# A nanobody against Peptidase A2A from Gloeothece

A phenylalanine on a target helix marked this binding site, alongside strand isoleucines and lysine-bearing loops. The target was Peptidase A2A, retrovirus RVP subgroup, from Gloeothece, possibly a single domain of it. All structures and shifts in binding were computed, and none was measured.

Target sequence: MEIYPYQYNQLTQQYLPIIEIKIRNLKNPDFEIKDLGILDTGSDITLIPFSVLSRLNTLTAKRKPIEFYGVGNKKTIGIAYRLAVSLDTGNFFKTIVYGCAEDDTQGIMIIGRNILNRFSITFDGINKQIIIND

Starting nanobody: QVQLVESGGGLVQAGGSLRLSCAASGSTSRIYAMGWYRQAPGKQRDFLAVILIDGITQYADSVKGRFTISRDNAKNTAYLQMNSLKVEDTAVYYCAAERDSDDDDVYWGQGTQVTVSS

Numbering ran sequentially along each chain, following no antibody scheme. Initially, binder Phe47 and Gln58 lay against that phenylalanine, target Phe50, while binder Leu52 and Ile56 covered target Pro65 and Ile79. Binder Tyr32 and Glu98 engaged the target loop around Lys62. Each candidate changed the binder and was compared with the baseline, the best design so far.

## 1. p.Asp105Leu

The change p.Asp105Leu likely made the nanobody a tighter binder. In CDR3, Asp105 had only grazed target Lys27, and leucine found no lasting partner. Elsewhere, binder Asp61 gained a hydrogen bond to the backbone of target Asp103, and the binder's Ser101 backbone gained one to target Lys62, while binder Leu52 left target Ile79. Any benefit was probably indirect, perhaps from relieving the crowded negative charge of CDR3. This became the baseline.

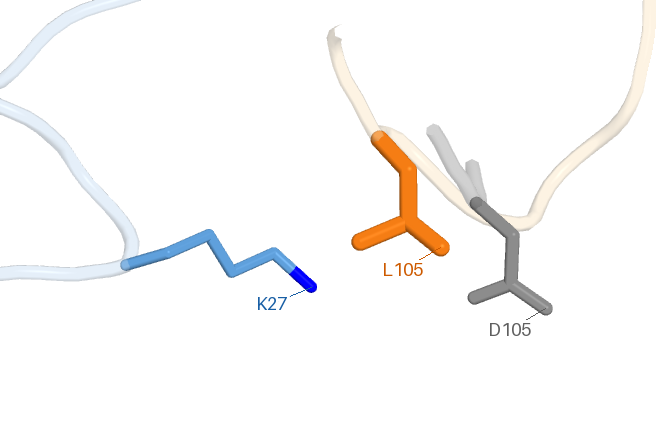
The p.Asp105Leu change near target Lys27, with the old side chain gray, the new one orange and target residues blue. Dashes in these pictures mark polar contacts in a single prediction; only those that persist from model to model count as bonds in the text.

## 2. p.Gln58Lys/p.Tyr59Trp

Next came p.Gln58Lys/p.Tyr59Trp, which tended to improve predicted binding. In CDR2, Gln58 had rested on target Phe50, Ile77 and Ile79, hydrogen-bonding to Thr76 and the Ile77 backbone. Lysine kept Phe50, Ile77 and Thr76, reached Ala101 and formed a salt bridge with target Asp104, suiting its greasy stem and charged tip. Position 59 stayed peripheral.

The pose shifted: binder Phe47 reached target Ala101, Leu52 regained target Ile79, and Asp61 traded its hydrogen bonds to the target backbone for a salt bridge with Lys74. Binder Gln44 left target Arg55. Neither change could be credited alone, and both were carried forward.

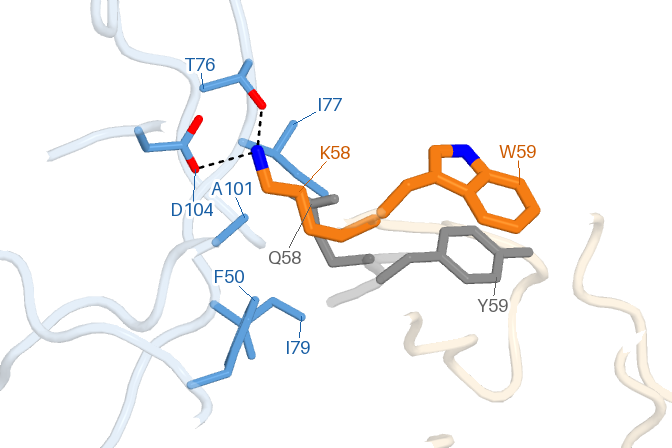
The p.Gln58Lys/p.Tyr59Trp changes with target Phe50, Thr76, Ile77, Ile79, Ala101 and Asp104.

## 3. p.Val50Met/p.Asp102Trp

The entry for p.Val50Met/p.Asp102Trp read: likely much looser than the baseline. Binder Val50 in CDR2 had brushed target Phe50 and Ile79, and the backbone of Asp102 in CDR3 had hydrogen-bonded to target Lys27. The candidate had no reliable pose. Either larger side chain may have crowded the interface, and both were dropped.

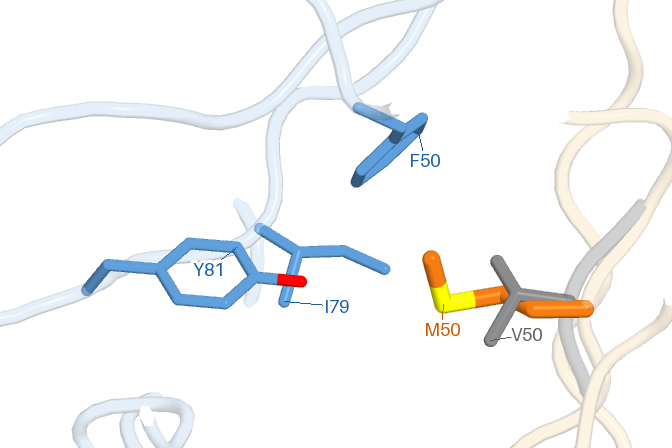
The p.Val50Met change laid onto the earlier pose, near target Phe50, Ile79 and Tyr81.

## 4. p.Ile56Thr/p.Lys58Arg/p.Ser101Thr

Introducing p.Ile56Thr/p.Lys58Arg/p.Ser101Thr strongly disfavored modelled binding. Binder Ile56 had covered target Pro65, Lys58 had lain across target Phe50 and Ile77, and Ser101 had skimmed target Leu59 and Lys62. Arginine preserved the charge at 58, though its broader tip may have fitted poorly. With no dependable placement, the causes could not be separated, and the baseline stood.

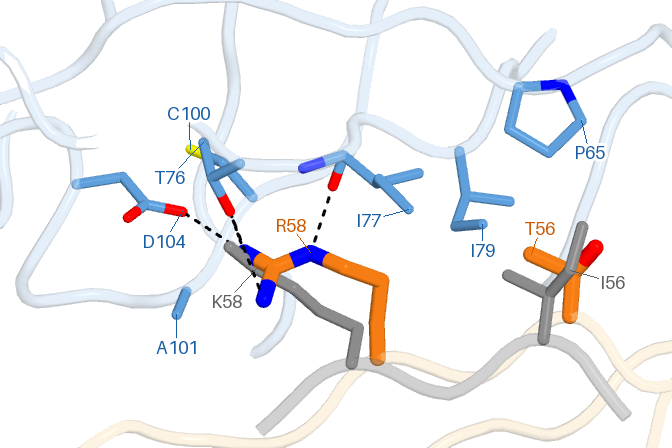
The p.Ile56Thr/p.Lys58Arg changes near target Pro65, Thr76, Ile77, Ile79 and Asp104.

## 5. p.Tyr32Phe/p.Glu98Ile/p.Asp103Ser

The combination p.Tyr32Phe/p.Glu98Ile/p.Asp103Ser likely made a far looser binder. Binder Tyr32 in CDR1 had leaned on target Lys62, while Asp103 was marginal. Glu98 in CDR3 had contacted target Leu59, hydrogen-bonded to the side chain and backbone of Thr60, and paired with Lys62. Isoleucine could supply none of those polar bonds, a plausible but unisolated reason for the uncertain pose. Nothing was kept.

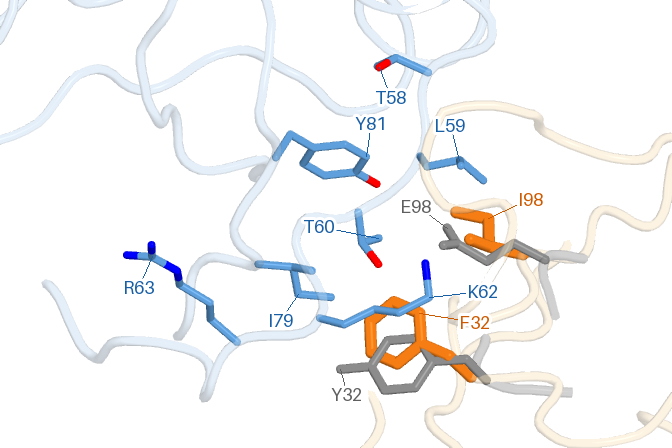
The p.Tyr32Phe/p.Glu98Ile changes laid onto the earlier pose, near target Leu59, Thr60, Lys62 and Arg63.

## 6. p.Ser101Ile

Then came p.Ser101Ile, which sharply worsened predicted binding. The CDR3 serine had made only glancing contact with target Leu59 and Lys62, yet isoleucine left the binder without a credible pose. Those contacts did not explain such a loss; the loop may have needed a small, polar residue to hold its shape. Serine stayed.

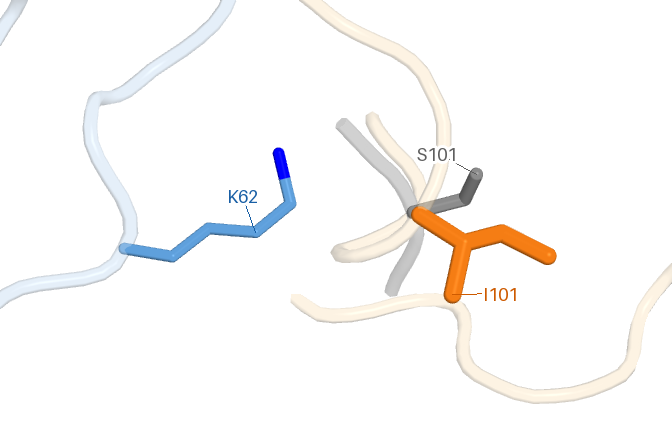
The p.Ser101Ile change laid onto the earlier pose, beside target Lys62.

## 7. p.Tyr32Trp/p.Asp104Val

For p.Tyr32Trp/p.Asp104Val, the logged prediction was much weaker binding. Binder Tyr32 had supported target Lys62, and binder Asp104 in CDR3 had just reached target Leu59. No convincing complex emerged. The larger ring might have fitted badly against the lysine, or valine might have distorted CDR3. Both were discarded.

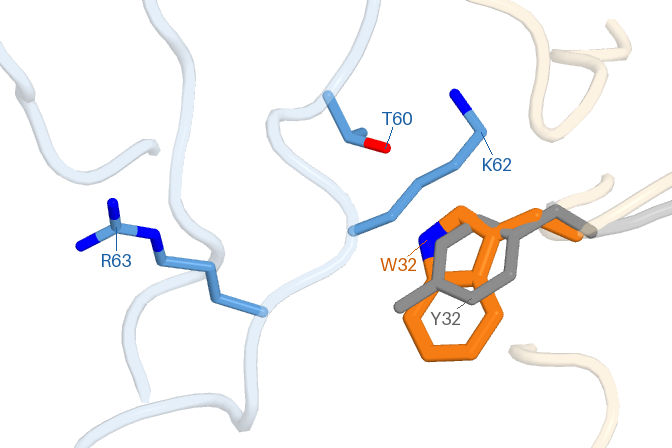
The p.Tyr32Trp change laid onto the earlier pose, near target Thr60, Lys62 and Arg63.

## 8. p.Asp100Gln/p.Asp104Leu/p.Leu105Met

Within CDR3, p.Asp100Gln/p.Asp104Leu/p.Leu105Met heavily disfavored computed binding. Binder Asp100 had been at the fringe of target Lys62, and Asp104 and Leu105 at the fringe of target Leu59. These slight contacts did not account for the loss of a reliable pose. As in candidate 7, binder Asp104 had turned hydrophobic, hinting that it mattered to the loop. The baseline remained.

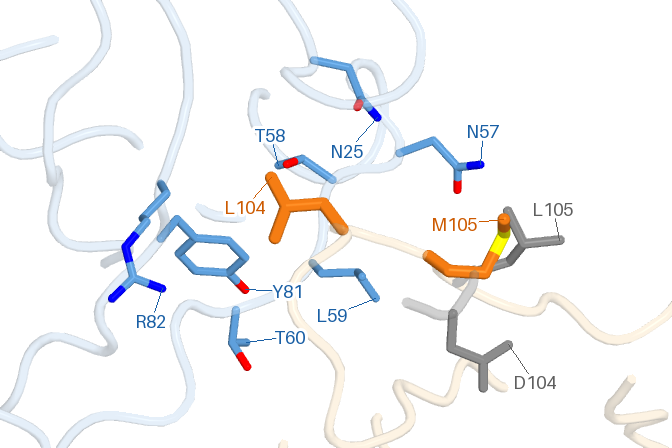
The p.Asp104Leu/p.Leu105Met changes laid onto the earlier pose, near target Asn57, Leu59 and Arg82.

## 9. p.Ser101Leu

The change p.Ser101Leu likely loosened binding greatly. Replacing the serine beside target Leu59 and Lys62 again left no trustworthy pose. Leucine lacks the branch next to the backbone found in isoleucine and threonine, so added size seemed a better common explanation than branching. It was set aside.

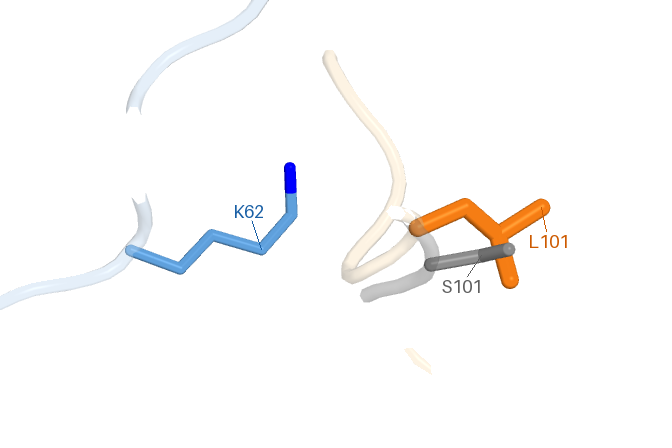
The p.Ser101Leu change laid onto the earlier pose, beside target Lys62.

## 10. p.Tyr32Asn/p.Val50Leu/p.Arg99Lys

Next was p.Tyr32Asn/p.Val50Leu/p.Arg99Lys, which severely worsened modelled binding. Asparagine removed the ring that had rested on target Lys62, a residue binder Arg99 in CDR3 had only skirted. Leucine added bulk where valine had lightly met target Phe50 and Ile79. The placement became uncertain, no single cause stood out, and none of the changes was retained.

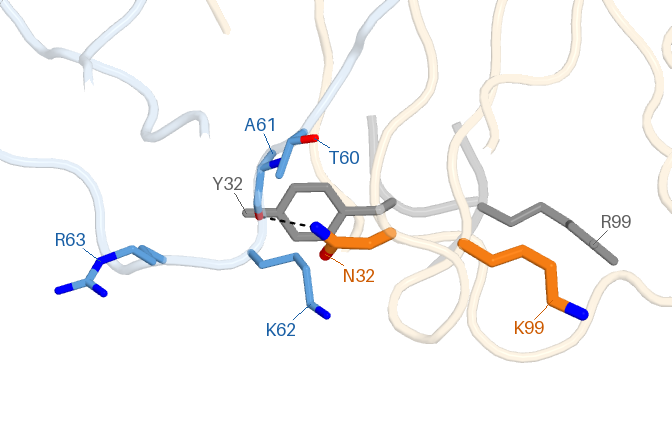
The p.Tyr32Asn/p.Arg99Lys changes near target Thr60, Ala61, Lys62 and Arg63.

## 11. p.Lys58Ile/p.Asp100Gln/p.Val106His

The entry for p.Lys58Ile/p.Asp100Gln/p.Val106His read: likely tighter than the baseline. Position 58 gave up its bonds to target Thr76 and Asp104 and its contact with Ala101, and instead nestled against Phe50, Ile77 and Ile79. A fully hydrophobic side chain plausibly suited that cluster, although the change was not isolated. Binder Gln100 stayed at the edge of target Lys62, suggesting that it had not by itself undone candidate 8. In CDR3, His106 kept valine's contact with target Asn57 but lost Leu59. All three entered the baseline.

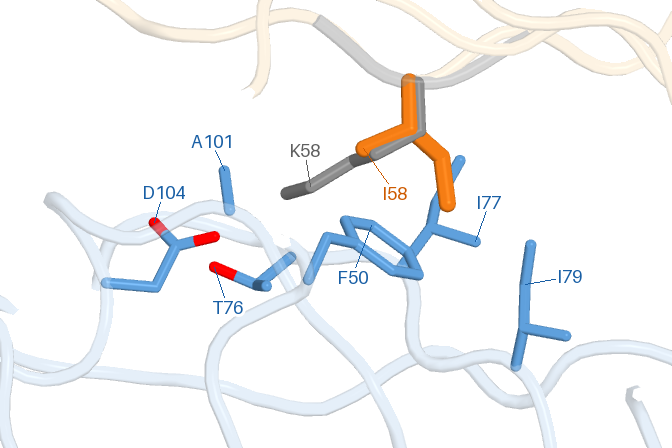
The p.Lys58Ile change with target Phe50, Thr76, Ile77, Ile79, Ala101 and Asp104.

## 12. p.Ile56Thr/p.Asp102Val/p.His106Leu

Together, p.Ile56Thr/p.Asp102Val/p.His106Leu had a roughly neutral influence on predicted binding. Threonine only brushed target Pro65 and Ile77, where isoleucine had sat firmly on the proline. Valine forfeited the salt bridge that binder Asp102 by then made with target Lys62, and leucine met target Asn57 as histidine had. The weakened contacts appeared dispensable, unless the changes offset one another. The baseline was unchanged.

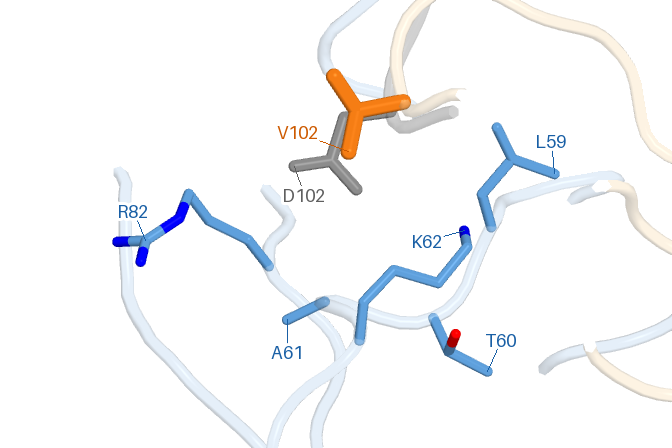
The p.Asp102Val change near target Leu59, Thr60, Lys62 and Arg82.

## 13. p.Leu52Gln/p.Asp103Asn

The pair p.Leu52Gln/p.Asp103Asn likely made a much looser binder, with no dependable pose. Glutamine put a polar amide where the CDR2 leucine had covered target Pro65 and Ile79. Asparagine removed the charge behind binder Asp103's salt bridge with target Lys27. Either could have been costly, and neither was kept.

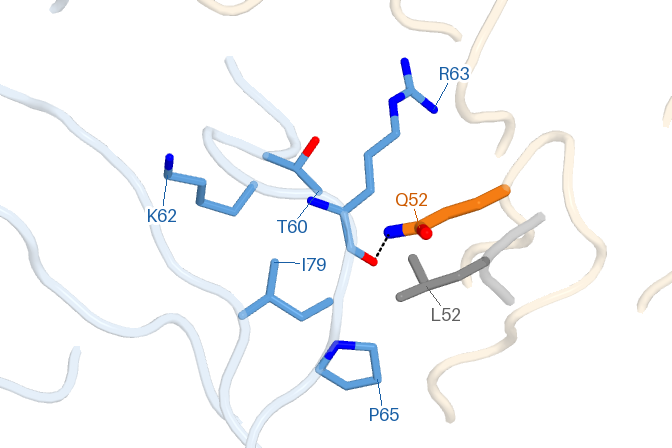
The p.Leu52Gln change near target Lys62, Arg63, Pro65 and Ile79.

## 14. p.Tyr32Arg/p.Ile58Val

Then came p.Tyr32Arg/p.Ile58Val, which markedly worsened computed binding. Arginine brought positive charge to where tyrosine had lain on target Lys62, and valine shortened the side chain filling the space among target Phe50, Ile77 and Ile79. Repulsion or poorer filling may explain why no clear pose emerged. The baseline held.

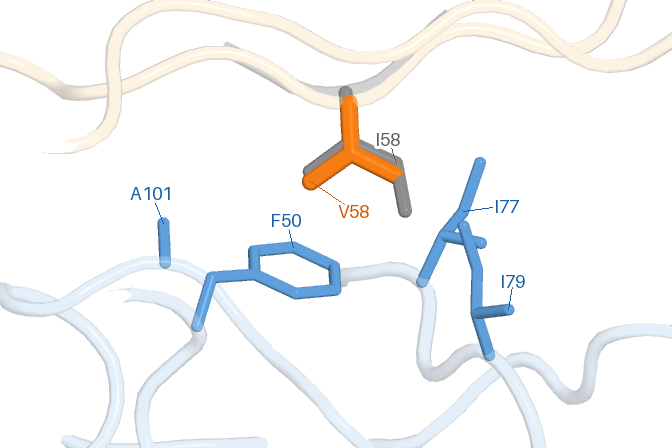
The p.Ile58Val change with target Phe50, Ile77, Ile79 and Ala101.

## 15. p.Thr57Ser/p.Asp102Lys

For p.Thr57Ser/p.Asp102Lys, the logged prediction was far weaker binding. Position 57 in CDR2 grazed target Ile77 before and after. Position 102 lost its salt bridge with target Lys62, making only a backbone hydrogen bond to Lys27. Binder Tyr32 slid from target Lys62 to Thr60, and Glu98 no longer rested on Leu59 and Thr60. Since valine at 102 had been tolerated, added positive charge near the target lysines seemed a likelier cause than the missing bridge. Both changes were dropped.

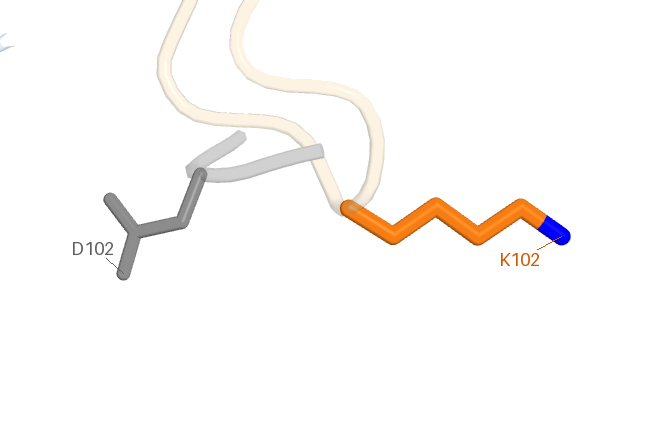
The p.Asp102Lys change, with the old binder laid onto the new pose and no target residue close enough to draw.

## The best design

Candidate 11 was the best overall, carrying p.Gln58Ile/p.Tyr59Trp/p.Asp100Gln/p.Asp105Leu/p.Val106His. It was predicted to bind far better than the start, with a confidently modelled interface.

Final nanobody: QVQLVESGGGLVQAGGSLRLSCAASGSTSRIYAMGWYRQAPGKQRDFLAVILIDGITIWADSVKGRFTISRDNAKNTAYLQMNSLKVEDTAVYYCAAERQSDDDLHYWGQGTQVTVSS

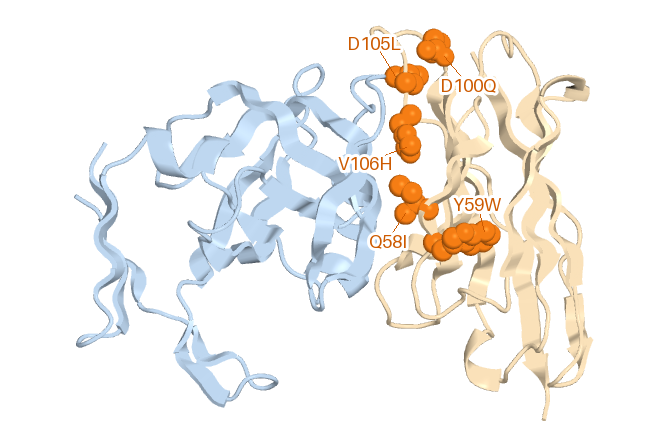
The final complex, with the target pale blue, the binder pale orange and side chains differing from the start as orange spheres.

## What this target wanted

The predictions favored hydrophobic cover for target Phe50, Pro65, Ile77 and Ile79, supplied by binder Phe47, Leu52 and Ile58, with position 56 more forgiving. Target lysines drew acidic partners: binder Glu98 and Asp102 at Lys62, Asp103 at Lys27, and Asp61 at Lys74. Glu98 also hydrogen-bonded to target Thr60, and every candidate replacing the neighboring binder Tyr32 fared much worse. At the rim, binder Tyr37 and Trp108 rested on target Ser54, His106 met Asn57, and Gln44 hydrogen-bonded to Arg55.

The clearest thing to avoid was a large hydrophobic residue at binder position 101. Less certainly, because these changes came in groups, the predictions disfavored positive charge at 32 or 102, extra bulk at 50, a polar residue at 52, arginine or valine at 58, hydrophobic residues at 104, and removal of the acids at 98 or 103.